The starting design was an 84-residue minibinder that rested its second and third helices against a GNAT family acetyltransferase from Cetobacterium.

Target sequence: MKIIHDEKNSKFYITNGVNIEIAELTYSINSAEKTLKLSSTWVEEEYRNQNLATTLTEKFIEFAKLNNLKIIPICSFGKAYFKRHNNKYQDIIFSK

Starting design: SMERRAERIVRRAIALLKRILRSGNRKKKTRHRFRRIIVRAAKLASYFPGLQPLIDEISAISIAFIESHKNAPDDDGGDDNAND

Modelled complex:
């Protein structure tokens, strides 16, 4: 499996051993607000239960930290993830 | 034989995938359909070593799709998008 950050298209994705996309996380940046919206997550049905969405989310969090951006969880997976890990990440979740 | 039947199924899937690529349609429903077809075709072909050339073709189609998706804004088209 390969994890790829396609900055041009504002996404992280995972391919299997034959370059088929099996998981994707998309985001959008607001430079004026210094925020990252976690817009969608998707994992192909046959590849679920392998923590692929979590893996992509962790890469996304690292990207946010490196760029001093606050995260706005939009997709259902992202909202649940940051609710479950609120005490660990409350400094990087966008809140006023 | 099982392999020849699998080959016909995979070739039919490849033809459909190529049609979707040429259409330029990248809406969410079409992307999900495309991804499902490509994963299943590759899995079926993987059971038969003689079908490796079809796996190589599917891999090239996957790369082309990923690259063509870079300008694909979607309405998420869901029933849960009523409030923006």
């Amino acid at each position: 499996m390969k994890i790829i950050h396609d900055e041009k298209n504002s996404k992280f994705y995972i391919t299997n051993g034959v370059n088929i996309e099996i998981a994707e996380l998309t985001y959008s940046i607001n430079s004026a607000e210094k925020t990252l919206k976690l817009s969608s997550t998707w994992v192909e049905e046959e590849y679920r239960n392998q923590n692929l969405a979590t893996t992509l989310t962790e890469k996304f969090i690292e990207f946010a930290k490196l760029n001093n951006l606050k995260i706005i969880p939009i997709c259902s997976f992202g909202k649940a993830y940051f609710k479950r890990h609120n005490n660990k990440y409350q400094d990087i979740i966008f809140s006023k | 034989s099982m392999e020849r039947r699998a080959e016909r199924i995979v070739r039919r899937a490849i033809a459909l995938l190529k049609r979707i690529l040429r259409s330029g349609n990248r809406k969410k429903k079409t992307r999900h359909r495309f991804r499902r077809i490509i994963v299943r075709a590759a899995k079926l072909a993987s059971y038969f070593p003689g079908l490796q050339p079809l796996i190589d073709e599917i891999s090239a189609i996957s790369i082309a799709f990923i690259e063509s998706h870079k300008n694909a804004p979607d309405d998420d088209g869901g029933d849960d998008n009523a409030n923006d």

On the binder's second helix, Arg35 and Lys43 formed salt bridges with target glutamates, while His32 lay against the target's Trp42. The third helix covered the target's Val18, Asn19 and Tyr13, and both helices closed around its Ile20. All structures and binding changes described here are computational predictions, with no experimental observation behind them. Each variant was built on, and compared with, the best design so far, called the working design.

## Variant 1: His69→Ala

His69, in the binder's loop after the third helix, only grazed the target's Lys11 and Glu24. Replacing it with alanine was predicted to weaken binding, and the replacement was dropped. The variant could not be placed reliably on the target, and such faint original contacts do not explain the loss.

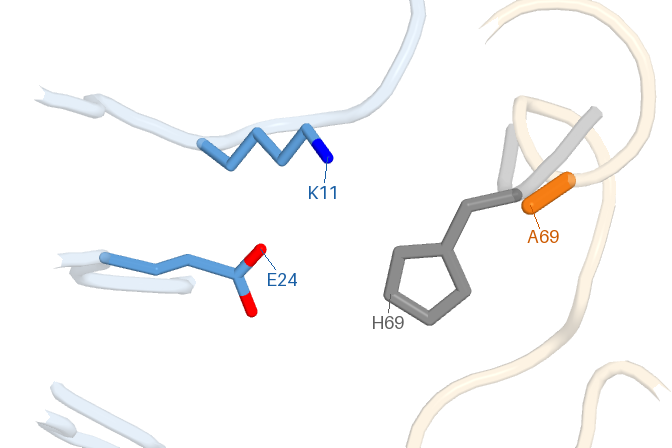
His69→Ala near the target's Lys11 and Glu24, with the old side chain in gray, the new one in orange and target residues in blue. Only one of the repeated predictions is pictured each time, with dashes for its possible hydrogen bonds; a bond that most other predictions lack is treated as absent in the text.

## Variant 2: Arg35→Phe

The binder's Arg35 formed salt bridges with the target's Glu21 and Glu24, leaned on Trp42 and sat near the similarly charged Lys11. The calculation disfavored phenylalanine, so arginine stayed. No dependable bound structure emerged, but a rigid aromatic ring may fit poorly among these charged neighbors.

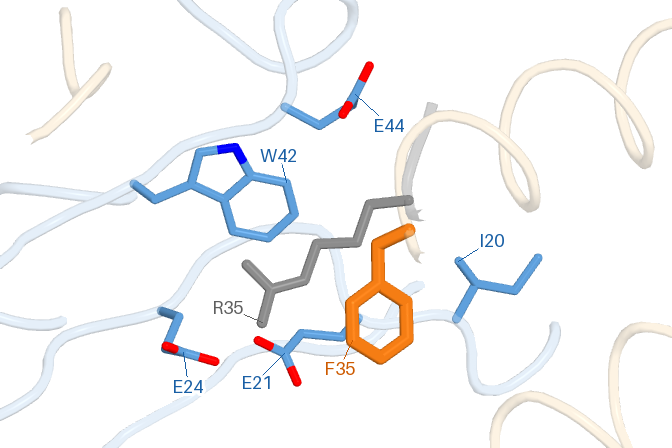
Arg35→Phe with the target's Ile20, Glu21, Glu24, Trp42 and Glu44.

## Variant 3: Ser62→Ala

Ser62, on the binder's third helix, hydrogen-bonded to the backbone of the target's Asn19 and touched Ile20. The alanine variant was a poorer predicted binder and was set aside. Its placement was uncertain, though losing the hydroxyl, and with it the hydrogen bond, may have mattered in the starting design.

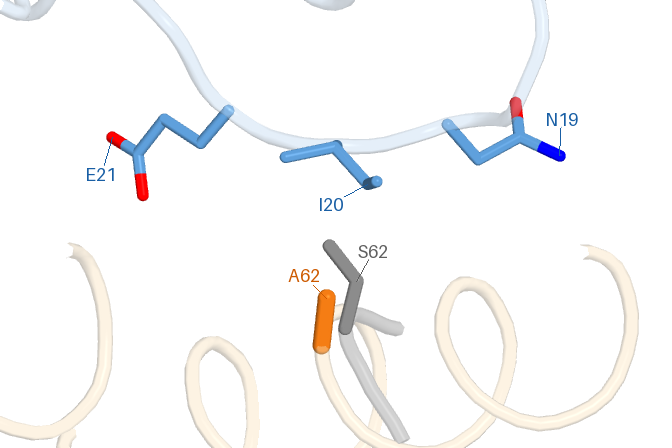
Ser62→Ala laid onto the earlier design's pose, beside the target's Asn19, Ile20 and Glu21.

## Variant 4: Arg35→Lys

This replacement preserved the positive charge with which the binder's Arg35 engaged the target's Glu21 and Glu24. Computed binding went down, leaving the working design unchanged. There was no trustworthy pose to inspect, but charge alone appeared insufficient at this position.

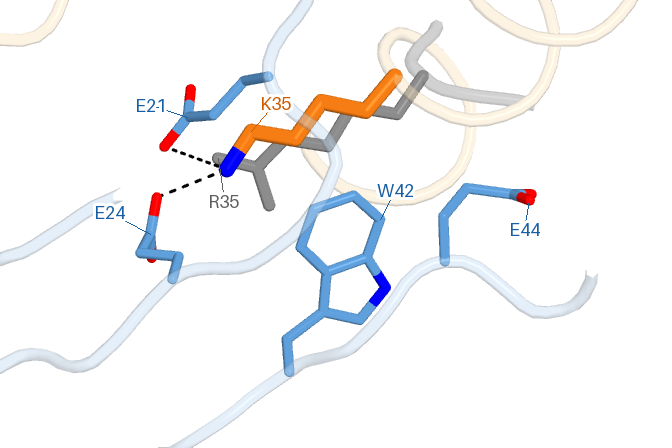
Arg35→Lys among the target's Glu21, Glu24, Trp42 and Glu44.

## Variant 5: Arg36→Lys

Arg36, on the binder's second helix, made only glancing contact with the target's Glu44. Lysine was predicted to strengthen binding greatly, and this variant became the working design. The new side chain touched Glu44 just as lightly, so the contacts do not account for the large gain.

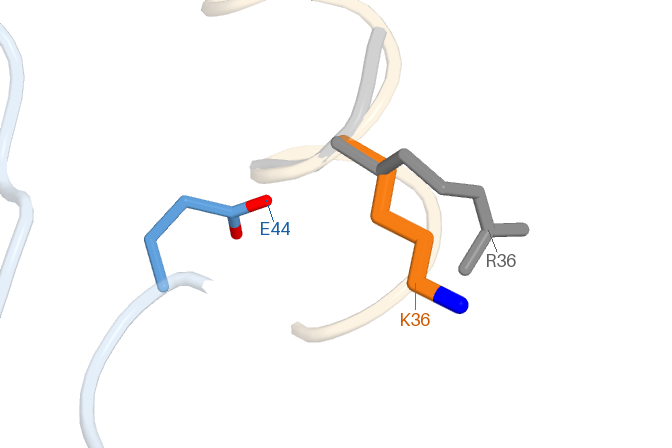
Arg36→Lys beside the target's Glu44.

## Variant 6: His69→Ala

With Lys36 in place, the binder's His69 just brushed the target's Asn9. Alanine underperformed in silico by a wide margin and was not kept. Again the bound arrangement was unresolved, and the histidine's slight contact offered little explanation.

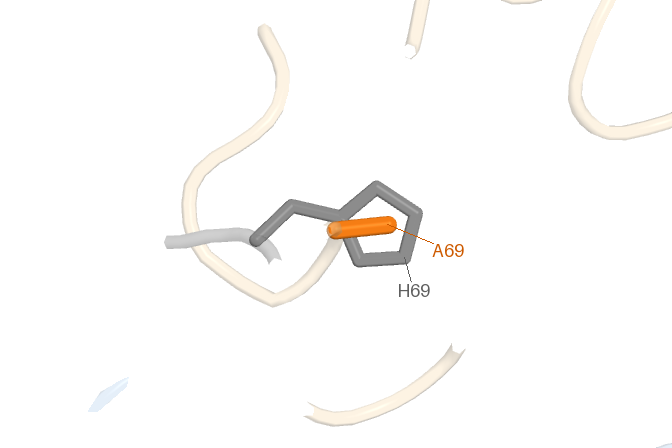
His69→Ala laid onto the earlier design's pose, with no target residue close enough to draw.

## Variant 7: Ile38→Ala

Ile38, on the binder's second helix, pressed against the target's Ile20. The calculation favored alanine, which joined Lys36 in the working design.

Ala38 still touched Ile20, and the binder's Val39 now reached it too. Binder Arg31 gained a salt bridge to target Glu24, and binder Arg35 settled against target Glu21, although Ser62 lost its hydrogen bond to the target backbone. The smaller side chain probably let the helix seat differently.

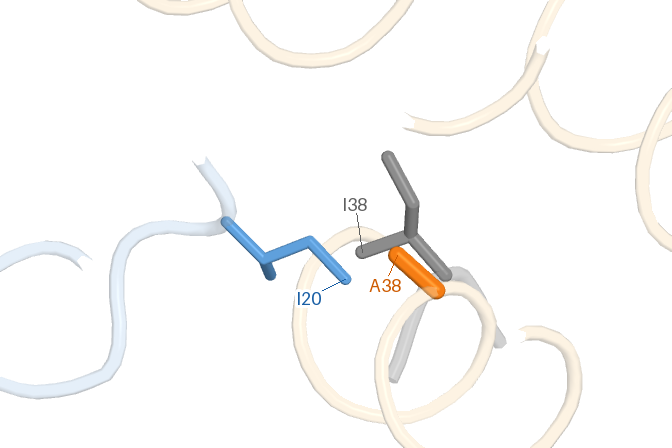
Ile38→Ala next to the target's Ile20.

## Variant 8: Val39→Met + Asp84→Thr

The binder's Val39 contacted the target's Ile20, Glu44 and Tyr47. Its terminal Asp84 nestled against the target's Asn51, Ala53 and Phe77, hydrogen-bonding to Thr54 and the backbone from Leu52 to Thr54. Computed binding fell sharply, and neither replacement was retained.

Met39 kept the same partners, while Thr84 instead made backbone hydrogen bonds with the target's Asn49, Gln50 and Asn51. Binder Lys36 gained a salt bridge to target Glu44, but binder Ile58 lost touch with Ile20. Aspartate suits the exposed backbone amides at the start of a helix, so its removal may have hurt, though the longer methionine could also be responsible.

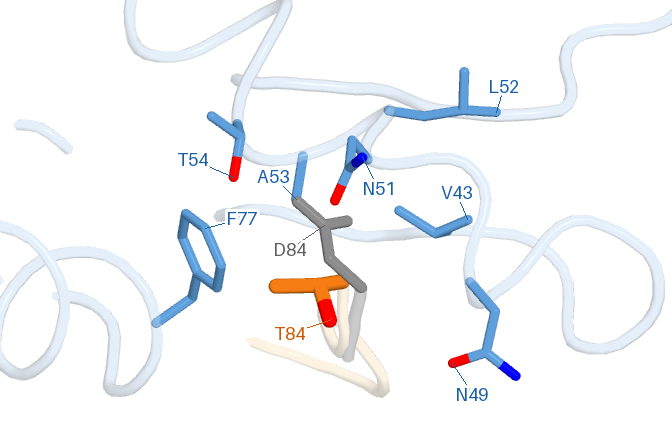
Asp84→Thr with target residues including Asn49, Asn51, Leu52, Ala53, Thr54 and Phe77.

## Variant 9: Arg35→Lys + Asp79→Lys

The binder's Arg35 still bridged to the target's Glu21 and Glu24, whereas Asp79, in the binder's tail, had no lasting partner. The pair was strongly disfavored by the calculation and discarded. Lys35 maintained the salt bridges and touched the target's Trp42, but binder Val39 slipped off target Ile20. Lysine at 35 had already fared poorly alone, though the tail's charge reversal may have added to the cost.

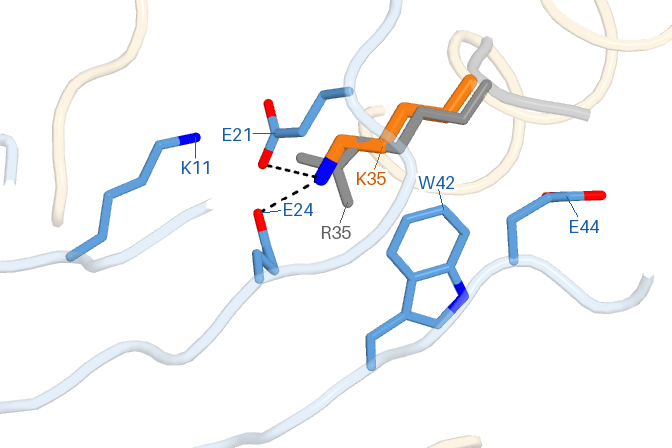
Arg35→Lys surrounded by the target's Lys11, Glu21, Glu24, Trp42 and Glu44.

## Variant 10: Ile66→Leu

Ile66, on the binder's third helix, lay against the target's Tyr13 and Glu21. Leucine made a poorer predicted binder, so isoleucine remained. Leu66 had the same neighbors, but the binder lost Val39's contact with target Ile20 and His69's hydrogen bond to target Lys11, and its Asp74 approached the target's negative Glu24. The altered branching may have nudged the wider interface.

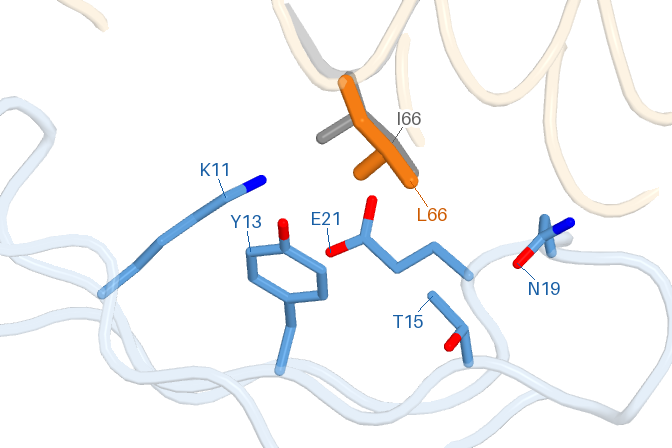
Ile66→Leu near the target's Lys11, Tyr13, Thr15, Asn19 and Glu21.

## Variant 11: Lys28→Arg

Lys28, on the binder's second helix, had no consistent contact with the target. Arginine left computed binding essentially unchanged and was not adopted. It skimmed the target's Ser40, while binder Asp79 gained hydrogen bonds to target Ser76. Position 28 seemed too peripheral for this swap to matter.

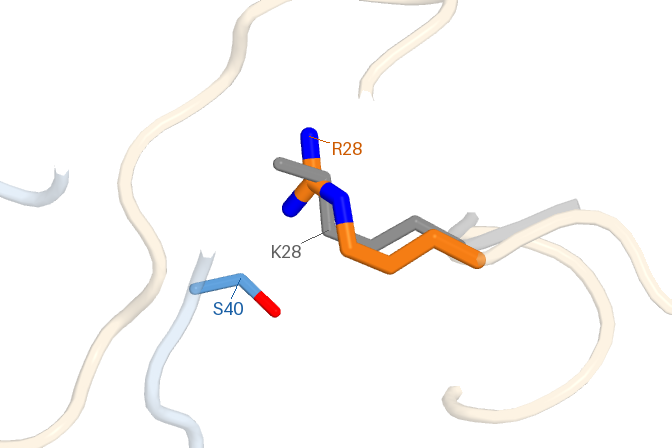
Lys28→Arg beside the target's Ser40.

## Variant 12: Arg35→Met

Here an uncharged, flexible side chain replaced the binder arginine that paired with the target's Glu21 and Glu24. The variant performed about equally in silico, and the working design stood.

Met35 lay along the target's Glu21, Ile22, Glu24 and Trp42. Binder His32 gained a hydrogen bond to Glu24, while Val39 lost target Ile20 and His69 lost its bond to target Lys11. The new contacts, and relief from repulsion by Lys11, may have offset the missing salt bridges.

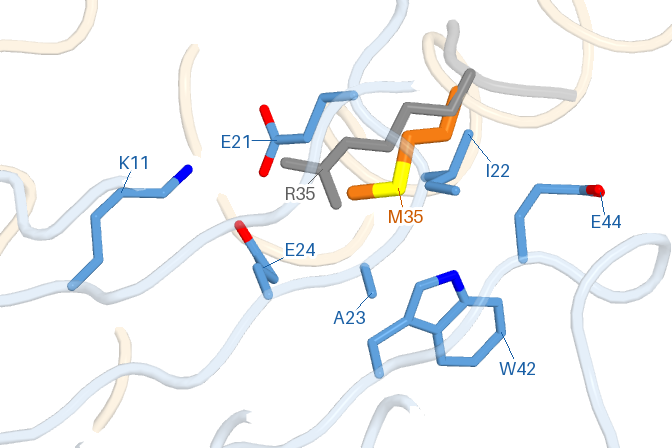
Arg35→Met with target residues including Lys11, Glu21, Ile22, Glu24 and Trp42.

## Variant 13: Ile58→Trp

Ile58, on the binder's third helix, helped enclose the target's Ile20. Tryptophan was predicted to weaken binding severely and was rejected. No reliable complex was obtained, but the large ring system probably could not fit around Ile20.

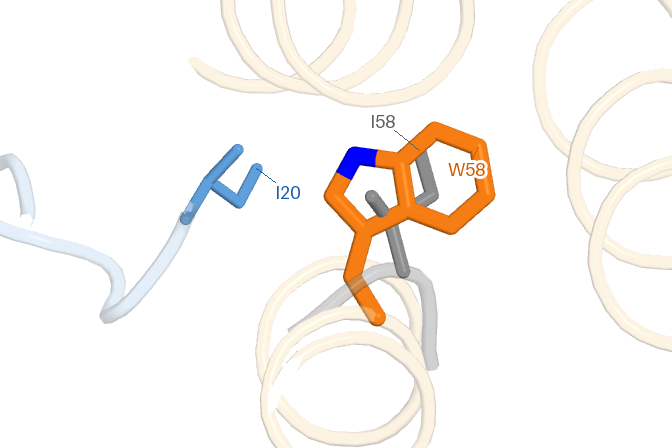
Ile58→Trp next to the target's Ile20.

## Variant 14: Arg35→Asn + Asn71→His

The binder's Arg35 held its salt bridges to the target's Glu21 and Glu24, and its loop residue Asn71 made a backbone hydrogen bond to target Asn9. Computed binding went up, and both replacements entered the working design.

Asn35 hydrogen-bonded to Glu21 and rested against it and the target's Trp42, while binder His32 gained a hydrogen bond to Glu24. His71 only brushed the target's Asn9, Ser10 and Tyr27. A compact, neutral residue at 35 may satisfy Glu21 without repelling the target's Lys11, but neither replacement was tested alone, so the gain belongs to the pair.

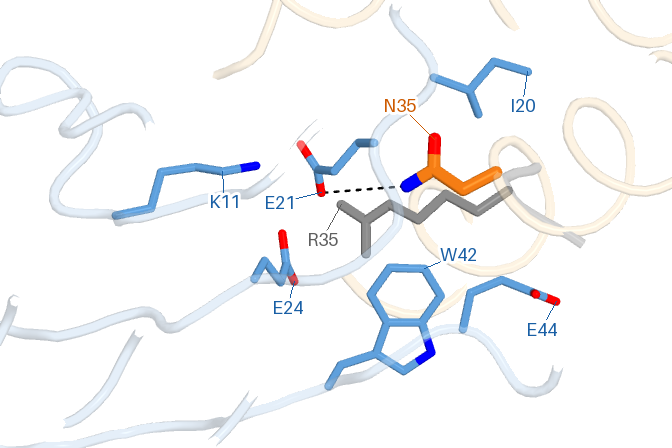
Arg35→Asn among the target's Lys11, Ile20, Glu21, Glu24, Trp42 and Glu44.

## Variant 15: His69→Gly

By now the binder's His69 touched and hydrogen-bonded to the target's Lys11, with a backbone hydrogen bond to Asn9. Glycine made little difference to predicted binding and was not carried forward. Gly69 scarcely reached Asn9, binder His71 met target Lys8, and binder Asp74 neared target Glu24. The loop may have adjusted in a way that alanine did not allow, although alanine was tested in earlier designs.

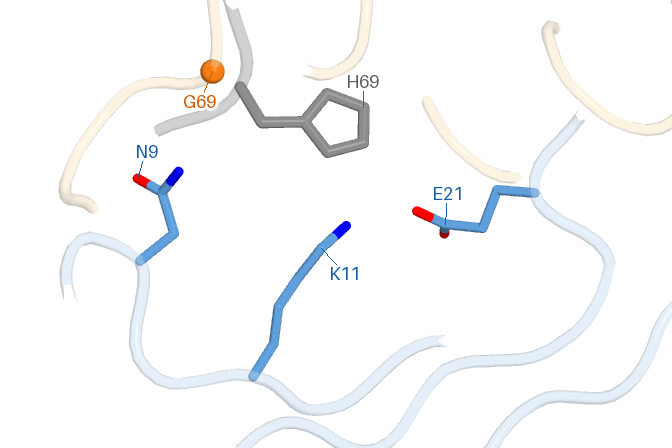
His69→Gly near the target's Asn9, Lys11 and Glu21.

## Variant 16: Gly78→Ile

Gly78, in the binder's tail, lightly touched the target's Ser39, Ser40 and Cys75. The calculation had no clear preference between glycine and isoleucine, so glycine stayed. Ile78 found no stable partner, suggesting that its added hydrophobic surface went unused.

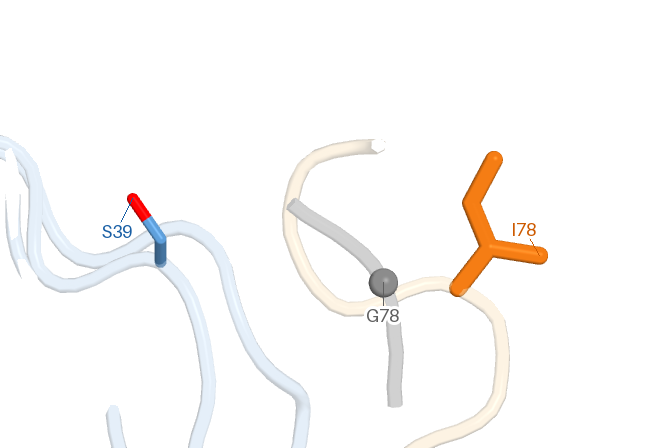
Gly78→Ile beside the target's Ser39.

## The final design

The best design overall was variant 14, carrying Arg35→Asn + Arg36→Lys + Ile38→Ala + Asn71→His. It was a far better predicted binder than the starting design, and its interface was modelled with confidence.

Final design: SMERRAERIVRRAIALLKRILRSGNRKKKTRHRFNKIAVRAAKLASYFPGLQPLIDEISAISIAFIESHKHAPDDDGGDDNAND

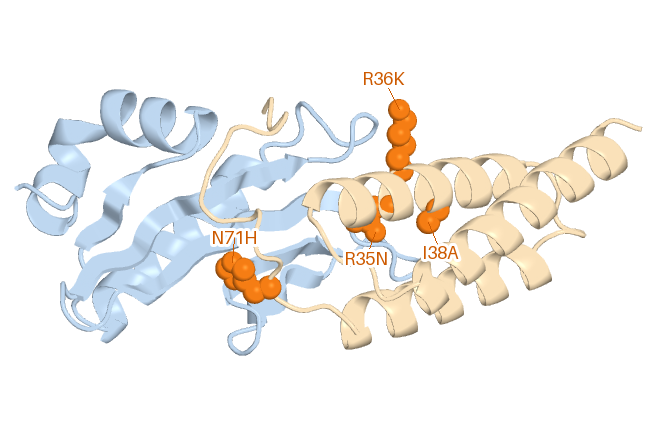
The whole final complex, with the target in pale blue, the binder in pale orange and side chains that differ from the start as orange spheres.

## What this target wants from a binder

The predictions favor a close hydrophobic fit around the target's Ile20, supplied by the binder's Ala38, Val39 and Ile58 together with Ser62. Alanine was preferred to isoleucine at 38, and isoleucine to leucine at 66, against the target's Tyr13. Nearby, binder Ile55, Ser59 and Ile63 covered the target's Val18 and Asn19, though these positions were never varied.

Facing the target's glutamates, the predictions favor a mix of charged and neutral polar side chains. The binder's Arg31 and Lys43 supplied salt bridges, and His32 and Asn35 supplied hydrogen bonds. Position 35 did not need a charge in the later designs, where methionine was tolerated and asparagine was favored alongside His71. Lysine was strongly preferred to arginine at 36, for reasons the contacts did not reveal.

In the binder's tail, the predictions favor keeping Asp84 against the target backbone from Leu52 to Thr54, although it was only replaced together with Val39. They argue against tryptophan's bulk at 58, phenylalanine or lysine at 35, and alanine at 62 or 69.